Q: The target is dynein light chain from Chlorophyta, with the sequence: MSAPAGEKPAHIVKVIESQMDAERQNAAIEVCIAAVENKTVIREIAAYVKKEYDKRYPSNGKATDGVYHCVCGTHFASAVSHECHGYVHIKVDQLHMIIFKSRDSPFDGEAESI

The starting minibinder is: GPSYRYTIFSVDENGETIRRRALNSLRMLVRAARLQEDERVVSFLAYKEGEEKPVIEFDEAAQ

This is the structural model for those sequences.
Amino acid sequence: MSAPAGEKPAHIVKVIESQMDAERQNAAIEVCIAAVENKTVIREIAAYVKKEYDKRYPSNGKATDGVYHCVCGTHFASAVSHECHGYVHIKVDQLHMIIFKSRDSPFDGEAESI
Amino acid sequence: GPSYRYTIFSVDENGETIRRRALNSLRMLVRAARLQEDERVVSFLAYKEGEEKPVIEFDEAAQ
């Protein structure tokens, strides 16, 4: 890919796995690139992506709808998308970013100090 | 009780390890996202039941 206008180097972007249509996938790529250009701390990159993507695709307010989340890290296994809808796994340079949609659930297990 | 398919181990700023369990991959990802938003969390590893290698690794110090 050619570098964008201006003097910044292009990022290396790869879509590892996607359950999104083309419009939502392209938006996710755009938001992920913007996140790494505006933030350096991984936690802040994830927060940027979640906030911008939820703003672009807000919940419709029904109980069956959800909100988007983002998890960023240096390693993700390919099998984690199994129960997801609206999932995309994008790698920008060396950083893996997963955007996915979910409803809140009270049925998760308890936290336990060990 | 529920049959949990995933376990997440997180380490907080005090060095304490906390175990959280999740029913499936979607629930595991939600917990991971919330752990990543928590500034007191330094790192976490998520495992699928019966597997030795983690399915997710996050360490705040990794850049």

A: Every structure and binding outcome here is a model's prediction, not a measurement.

Q: With binder mutations S3→P, E16→K and R19→K, how does binding compare with the reference, our best design so far?

A: It is predicted to bind comparably, so the starting design remains the reference. On the binder's second strand, K19 keeps the backbone hydrogen bond to target E112 but trades the salt bridge for packing on I114. Binder K16 adds a hydrogen bond to target S113, perhaps compensating. Loop position 3 makes no lasting contact either way.

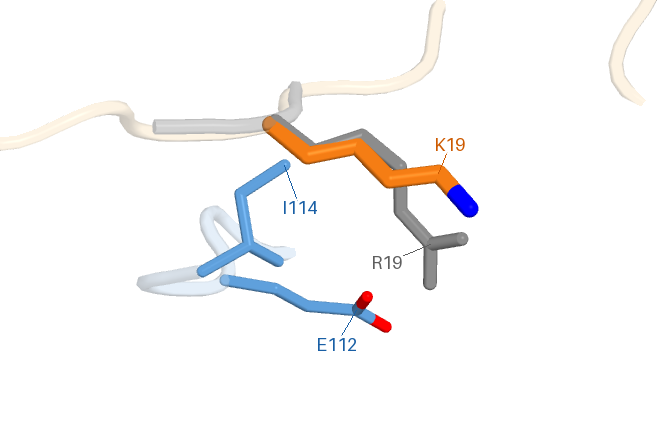
R19→K beside target E112 and I114, with the old side chain gray, the new one orange and target residues blue. Each close-up shows one of several predicted models, with close polar atoms joined by dashes; a bond that most other predictions lack is treated as absent in the text.

Q: Does the N24→S, L29→K, E60→M mutant gain or lose affinity?

A: It loses a great deal of predicted affinity. L29, on the binder's helix, rests against target V80, Y87 and F100. Lysine finds backbone hydrogen bonds there, but putting a charge in this greasy patch is probably costly. In the binder's loops, S24 only grazes target E83, and M60 gives up a salt bridge to target R43.

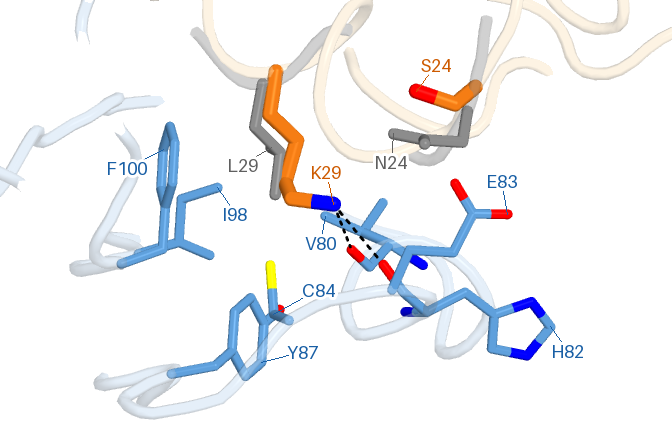
L29→K and N24→S with target V80, E83, Y87 and F100.

Q: Does the S25→A, L26→H, I56→G mutant retain less affinity?

A: No, it is predicted to hold more, and becomes the reference. On the helix, H26 keeps leucine's packing on target E83, C84, F100 and S102 and adds a hydrogen bond to S102, while A25 sheds serine's hydrogen bonds but stays against target V80. Glycine at 56, on the fourth strand, may clear room for binder F44, which now reaches target V71 and F76. The credit cannot be divided among the three.

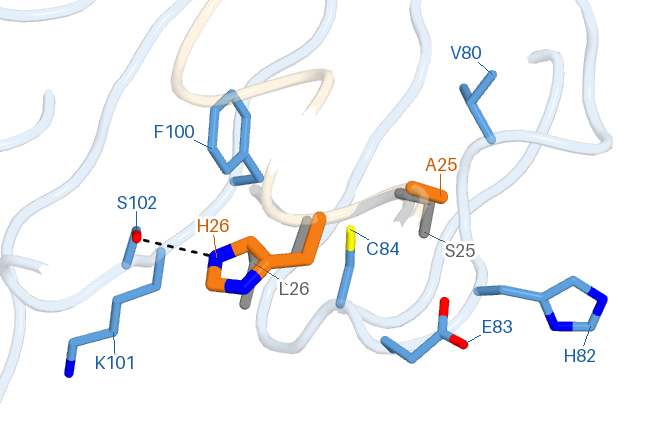
L26→H and S25→A with target V80, E83, C84, F100 and S102.

Q: Up, down or flat: how does G56→M affect binding?

A: Down, in the prediction. Methionine reaches target V71 and F76, but binder F44 loses both. The two side chains seem to compete for one surface, which the aromatic ring may cover better.

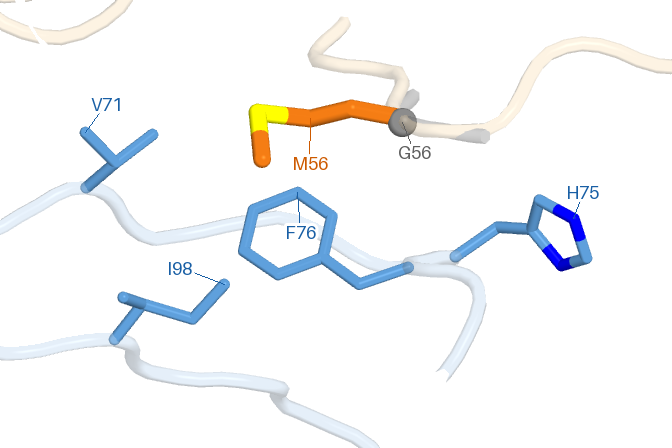
G56→M with target V71 and F76.

Q: If we make Y4→Q, R19→K and E60→W, do we lose affinity?

A: Yes, predicted affinity falls. Binder E60 lies against target V41 and I42 and hydrogen bonds to the backbone of I42 and R43; tryptophan replaces all this with a bond to the C72 backbone. Binder K19 loses its hold on target E112, and Q4 loses tyrosine's faint touch on target G109.

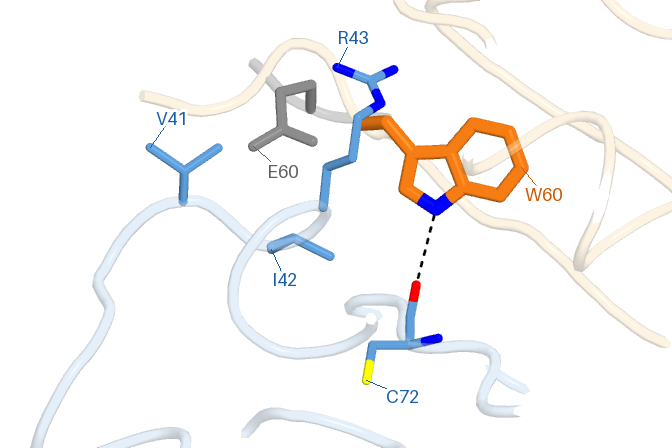
E60→W with target V41, I42, R43 and C72.

Q: Is my colleague right that the R19→Y, H26→K, L29→E mutant binds more poorly?

A: Yes, according to the model, and the binder sits differently. Its K26 and E29 make no steady contact, while Y19 moves to target H11, E30 and I33. Two charges on the helix face that covers target F100 plausibly dislodge it.

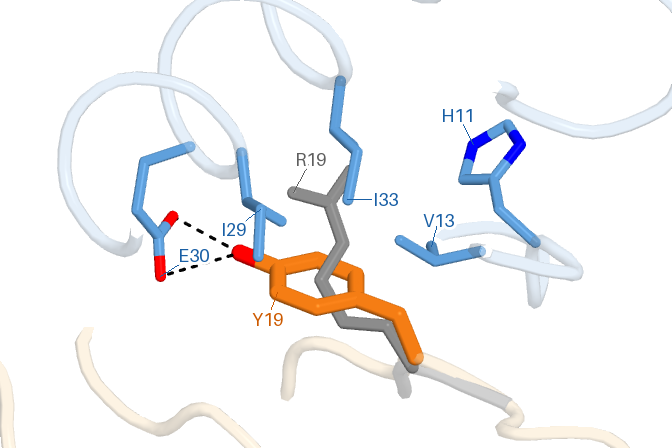
R19→Y near target H11, E30 and I33, with the old binder overlaid on the new pose.

Q: Following A62→F, how does the binder compare?

A: It is predicted to bind worse. Alanine in the binder's tail just brushes target T74, and phenylalanine finds no stable partner. Binder F44 loses target V71 and F76 to binder F58, though the contacts do not explain why.

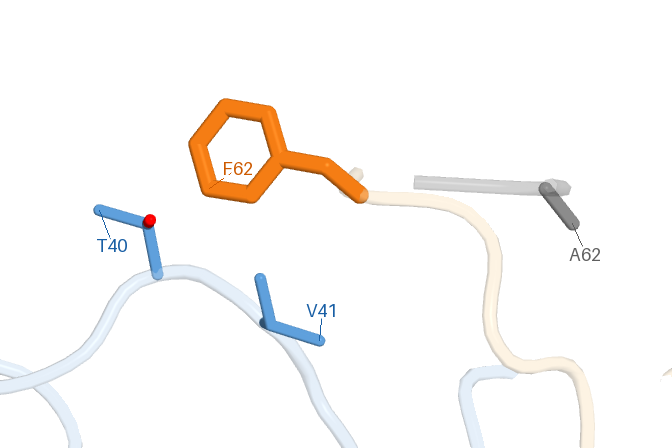
A62→F near target T40 and V41, with the old binder overlaid on the new pose.

Q: Is affinity gained or lost with A33→L, R34→L and G56→N?

A: Predicted affinity drops sharply, and the model cannot place the binder reliably. In the reference, helix residue A33 sits against target F100, while R34 and G56 make only glancing contacts. Enlarging 33 and 56 may crowd the interface, but that is an inference.

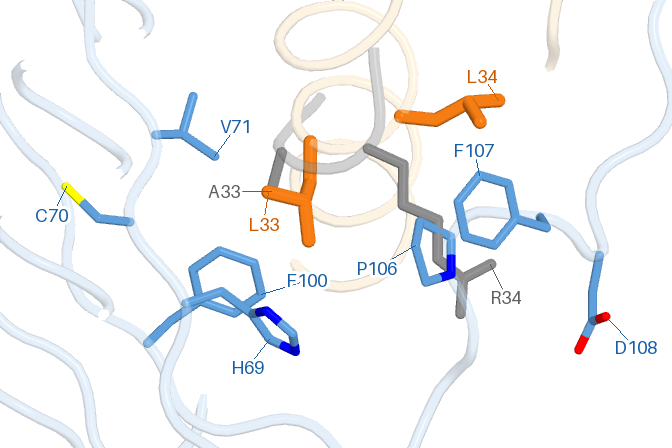
A33→L and R34→L with target H69, V71, F100 and P106.

Q: Does the E57→N mutant retain less affinity?

A: Yes, it is predicted to retain less. Binder E57 pairs its backbone with target T74 and H75 and lies against H75. Asparagine keeps only the T74 pairing here. The longer side chain may help seat the strand, even though the pairing itself uses backbone atoms.

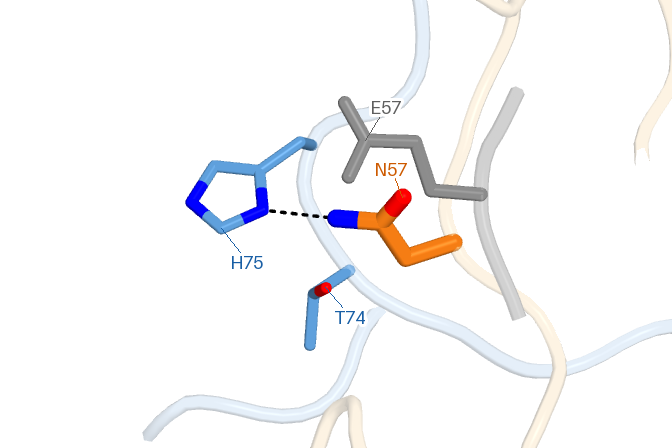
E57→N with target T74 and H75.

Q: Up, down or flat for A33→K, E57→S and F58→L?

A: Far down in the model, with no trustworthy pose. The mutations put a long, charged side chain near target F100 and shorten those resting on target H75 and I42. Any of these could contribute.

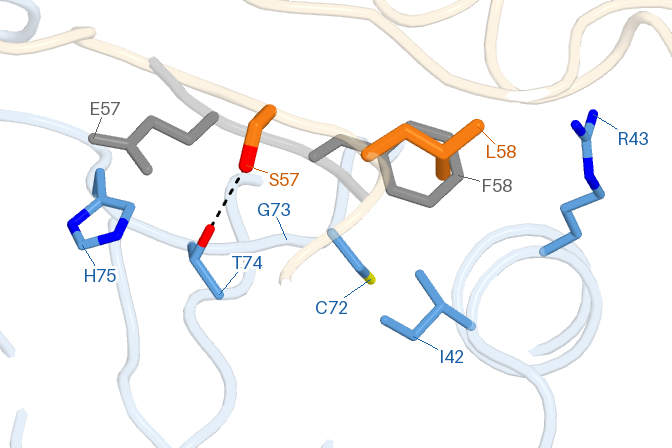
E57→S and F58→L with target I42, T74 and H75.

Q: Do R31→K, Q36→K and V55→T cost affinity?

A: Yes, predicted affinity falls steeply, and no convincing complex emerges. In the reference, binder R31 contacts target D108 and G109, Q36 nestles against A46, V71 and C72 and hydrogen bonds to the C72 backbone, and V55 rests on A77 and V80. Lysine at 36 could be repelled by target R43, and threonine makes a hydrophobic contact more polar.

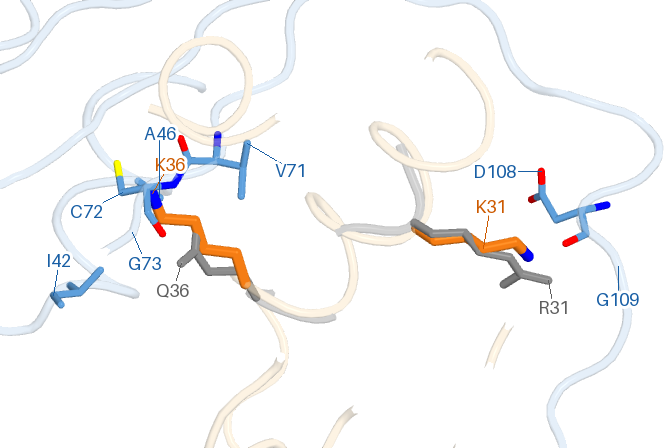
Q36→K and R31→K near target V71, C72 and D108, with the mutant overlaid on the reference pose.

Q: My colleague expects poorer binding from F9→T, R19→L and R31→N. Is that so?

A: Yes, the prediction agrees. All three loosen contact with the target's tail: binder T9 leaves I114, L19 still touches I114 but loses E112, and N31 no longer reaches D108 or G109.

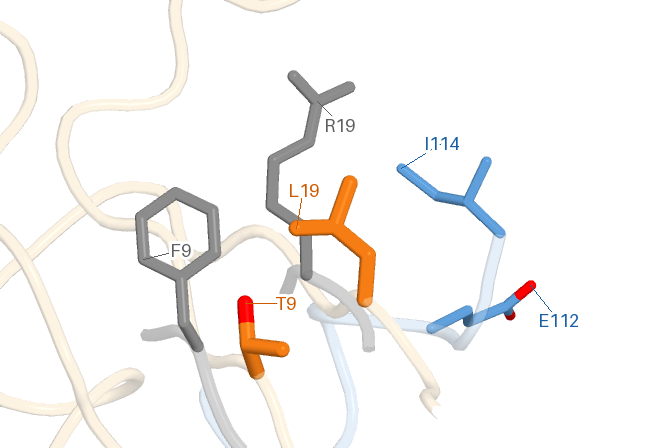
R19→L and F9→T with target E112 and I114.

Q: How does the E39→Y, E57→S, F58→E mutant compare?

A: It is predicted to bind far worse, with its placement uncertain. Binder loop residue E39 hardly meets target R43 to begin with, so the likelier causes are on the fourth strand: a shorter side chain beside target H75 and a charge in place of the ring on target I42.

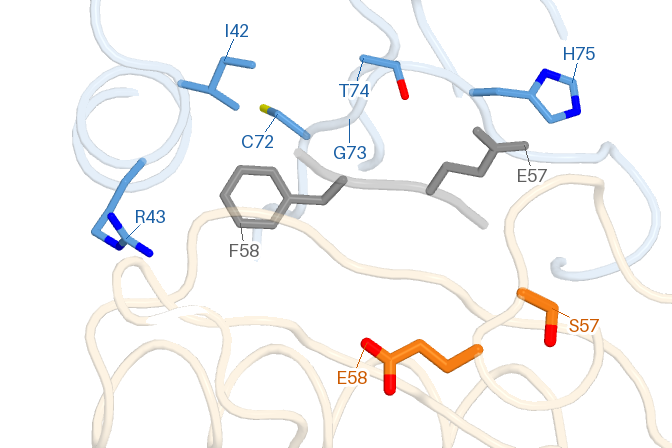
E57→S and F58→E near target I42, T74 and H75, with the mutant overlaid on the reference pose.

Q: Does the E16→K, R27→K, V30→L mutant gain or lose affinity?

A: It gains predicted affinity and becomes the reference. On the helix, V30 touches only target F100, whereas the longer leucine also reaches H69, D104 and P106. Binder K27 forms a salt bridge with target D104 in place of arginine's with D108, and binder R34 settles against target P106 and F107. K16 keeps the hydrogen bond to target S113. A closer fit to this target loop is a plausible reason, though no mutation is isolated.

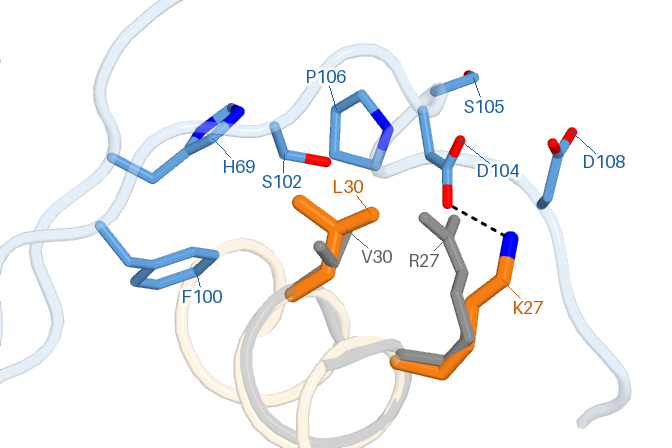
V30→L and R27→K with target H69, F100, D104, P106 and D108.

Q: Is less affinity retained with A33→G, E39→D and Q63→V?

A: Yes, less is predicted. Binder G33 loses alanine's light touch on target H69 and F100, and glycine may also weaken the helix. The terminal V63 no longer rests on target I42, while D39 stays as marginal as glutamate.

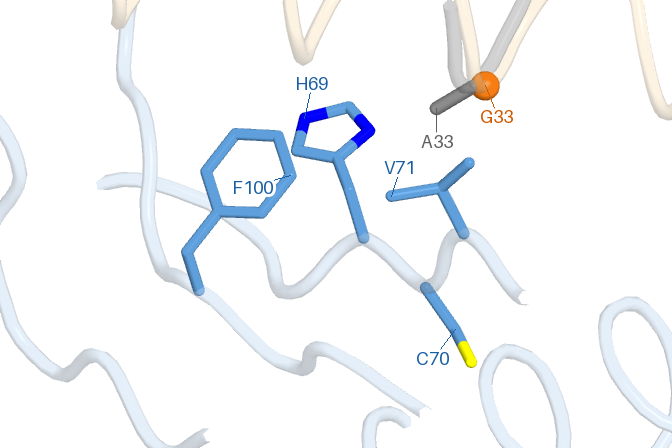
A33→G with target H69, C70, V71 and F100.

Q: Up, down or flat for R19→W, A33→L and E57→N?

A: Sharply down, as computed. Binder W19 loses target E112, and binder F9 and T17 let go of target I114. N57, already unfavorable alone, keeps its backbone pairing but no longer lies against target H75. Binder L33 adds packing on target H69, V71 and P106, so extra contact does not guarantee a gain.

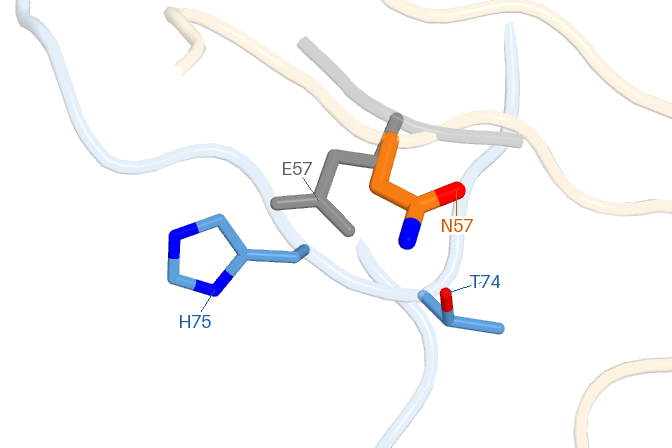
E57→N with target T74 and H75.

Q: If we make R19→H, H26→I and E57→N, do we lose affinity?

A: Yes, the predicted loss is large. Binder I26 touches only target C84, giving up histidine's hydrogen bond to S102 and its broad packing. Binder H19 lacks the salt bridge to target E112, and N57 again loses the packing on target H75.

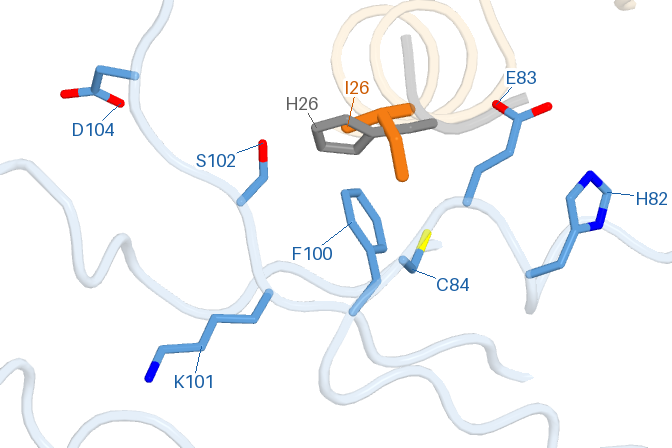
H26→I with target E83, C84, F100, S102 and D104.

Q: Is my colleague correct that the F58→W mutant binds more poorly?

A: No, it is predicted to bind more strongly, and becomes the reference. The larger ring keeps phenylalanine's contact with target I42 and extends to R43, although binder Q36 loses target A46. This single mutation earns the credit, probably by covering more surface.

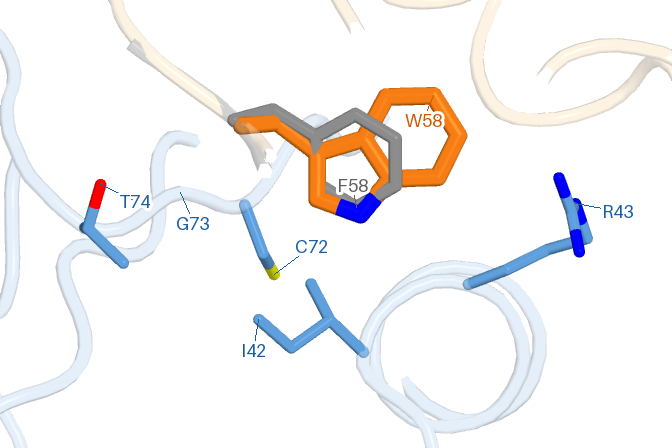
F58→W with target I42 and R43.

Q: Following T17→V, I18→T and A62→D, how does binding compare?

A: It is comparable in the prediction, so the reference stands. Binder positions 17 and 18 now make little or no target contact, before or after mutation. Binder D62 picks up a contact with target T74, without evident benefit.

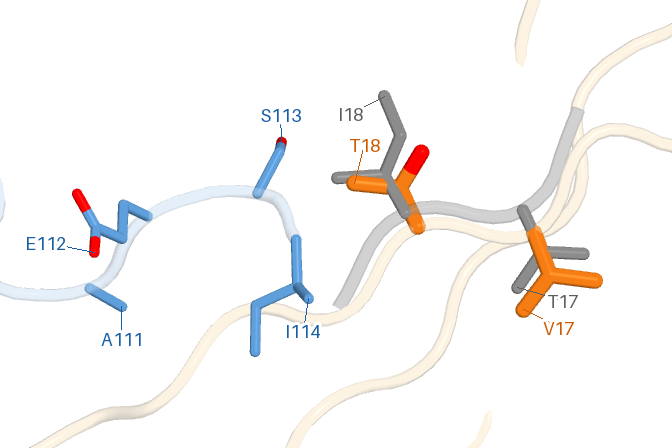
I18→T and T17→V with target E112, S113 and I114.

Q: Which design is best overall?

A: The one carrying E16→K, S25→A, L26→H, R27→K, V30→L, I56→G and F58→W. It is predicted to bind far better than the start, with a confidently modelled interface. Its sequence is: GPSYRYTIFSVDENGKTIRRRALNAHKMLLRAARLQEDERVVSFLAYKEGEEKPVGEWDEAAQ

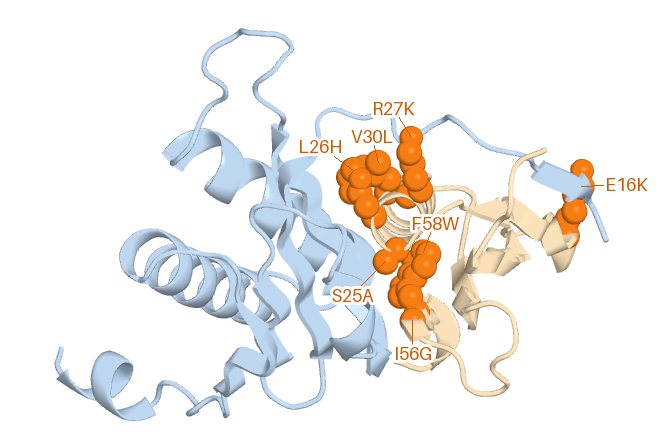
The final complex, with the target pale blue, the binder pale orange and side chains that differ from the start as orange spheres.

Q: What does this target want from a binder?

A: The predictions favor a helix covering the hydrophobic patch around target V80, Y87 and F100, with leucines at binder 29 and 30 and a small alanine at 33. Polar partners suit the rim: binder H26 for target S102, K27 for D104 and Q36 for the C72 backbone.

They also favor a strand paired with target T74, H75 and A77, carrying binder V55, a long side chain like glutamate at 57, and a large aromatic at 58 against target I42 and R43. Glycine at binder 56 appears to leave room for F44, and binder E60 holds the target backbone at 42 and 43.

The changes to avoid, on these predictions, are charge at binder 29, methionine-sized bulk at 56, shorter side chains at 57 and a large ring at 62. Replacing A33 or shrinking 58 also looks risky. Only the preferences at 56, 57, 58 and 62 have support from single mutations; the rest are inferred from contacts and combined changes.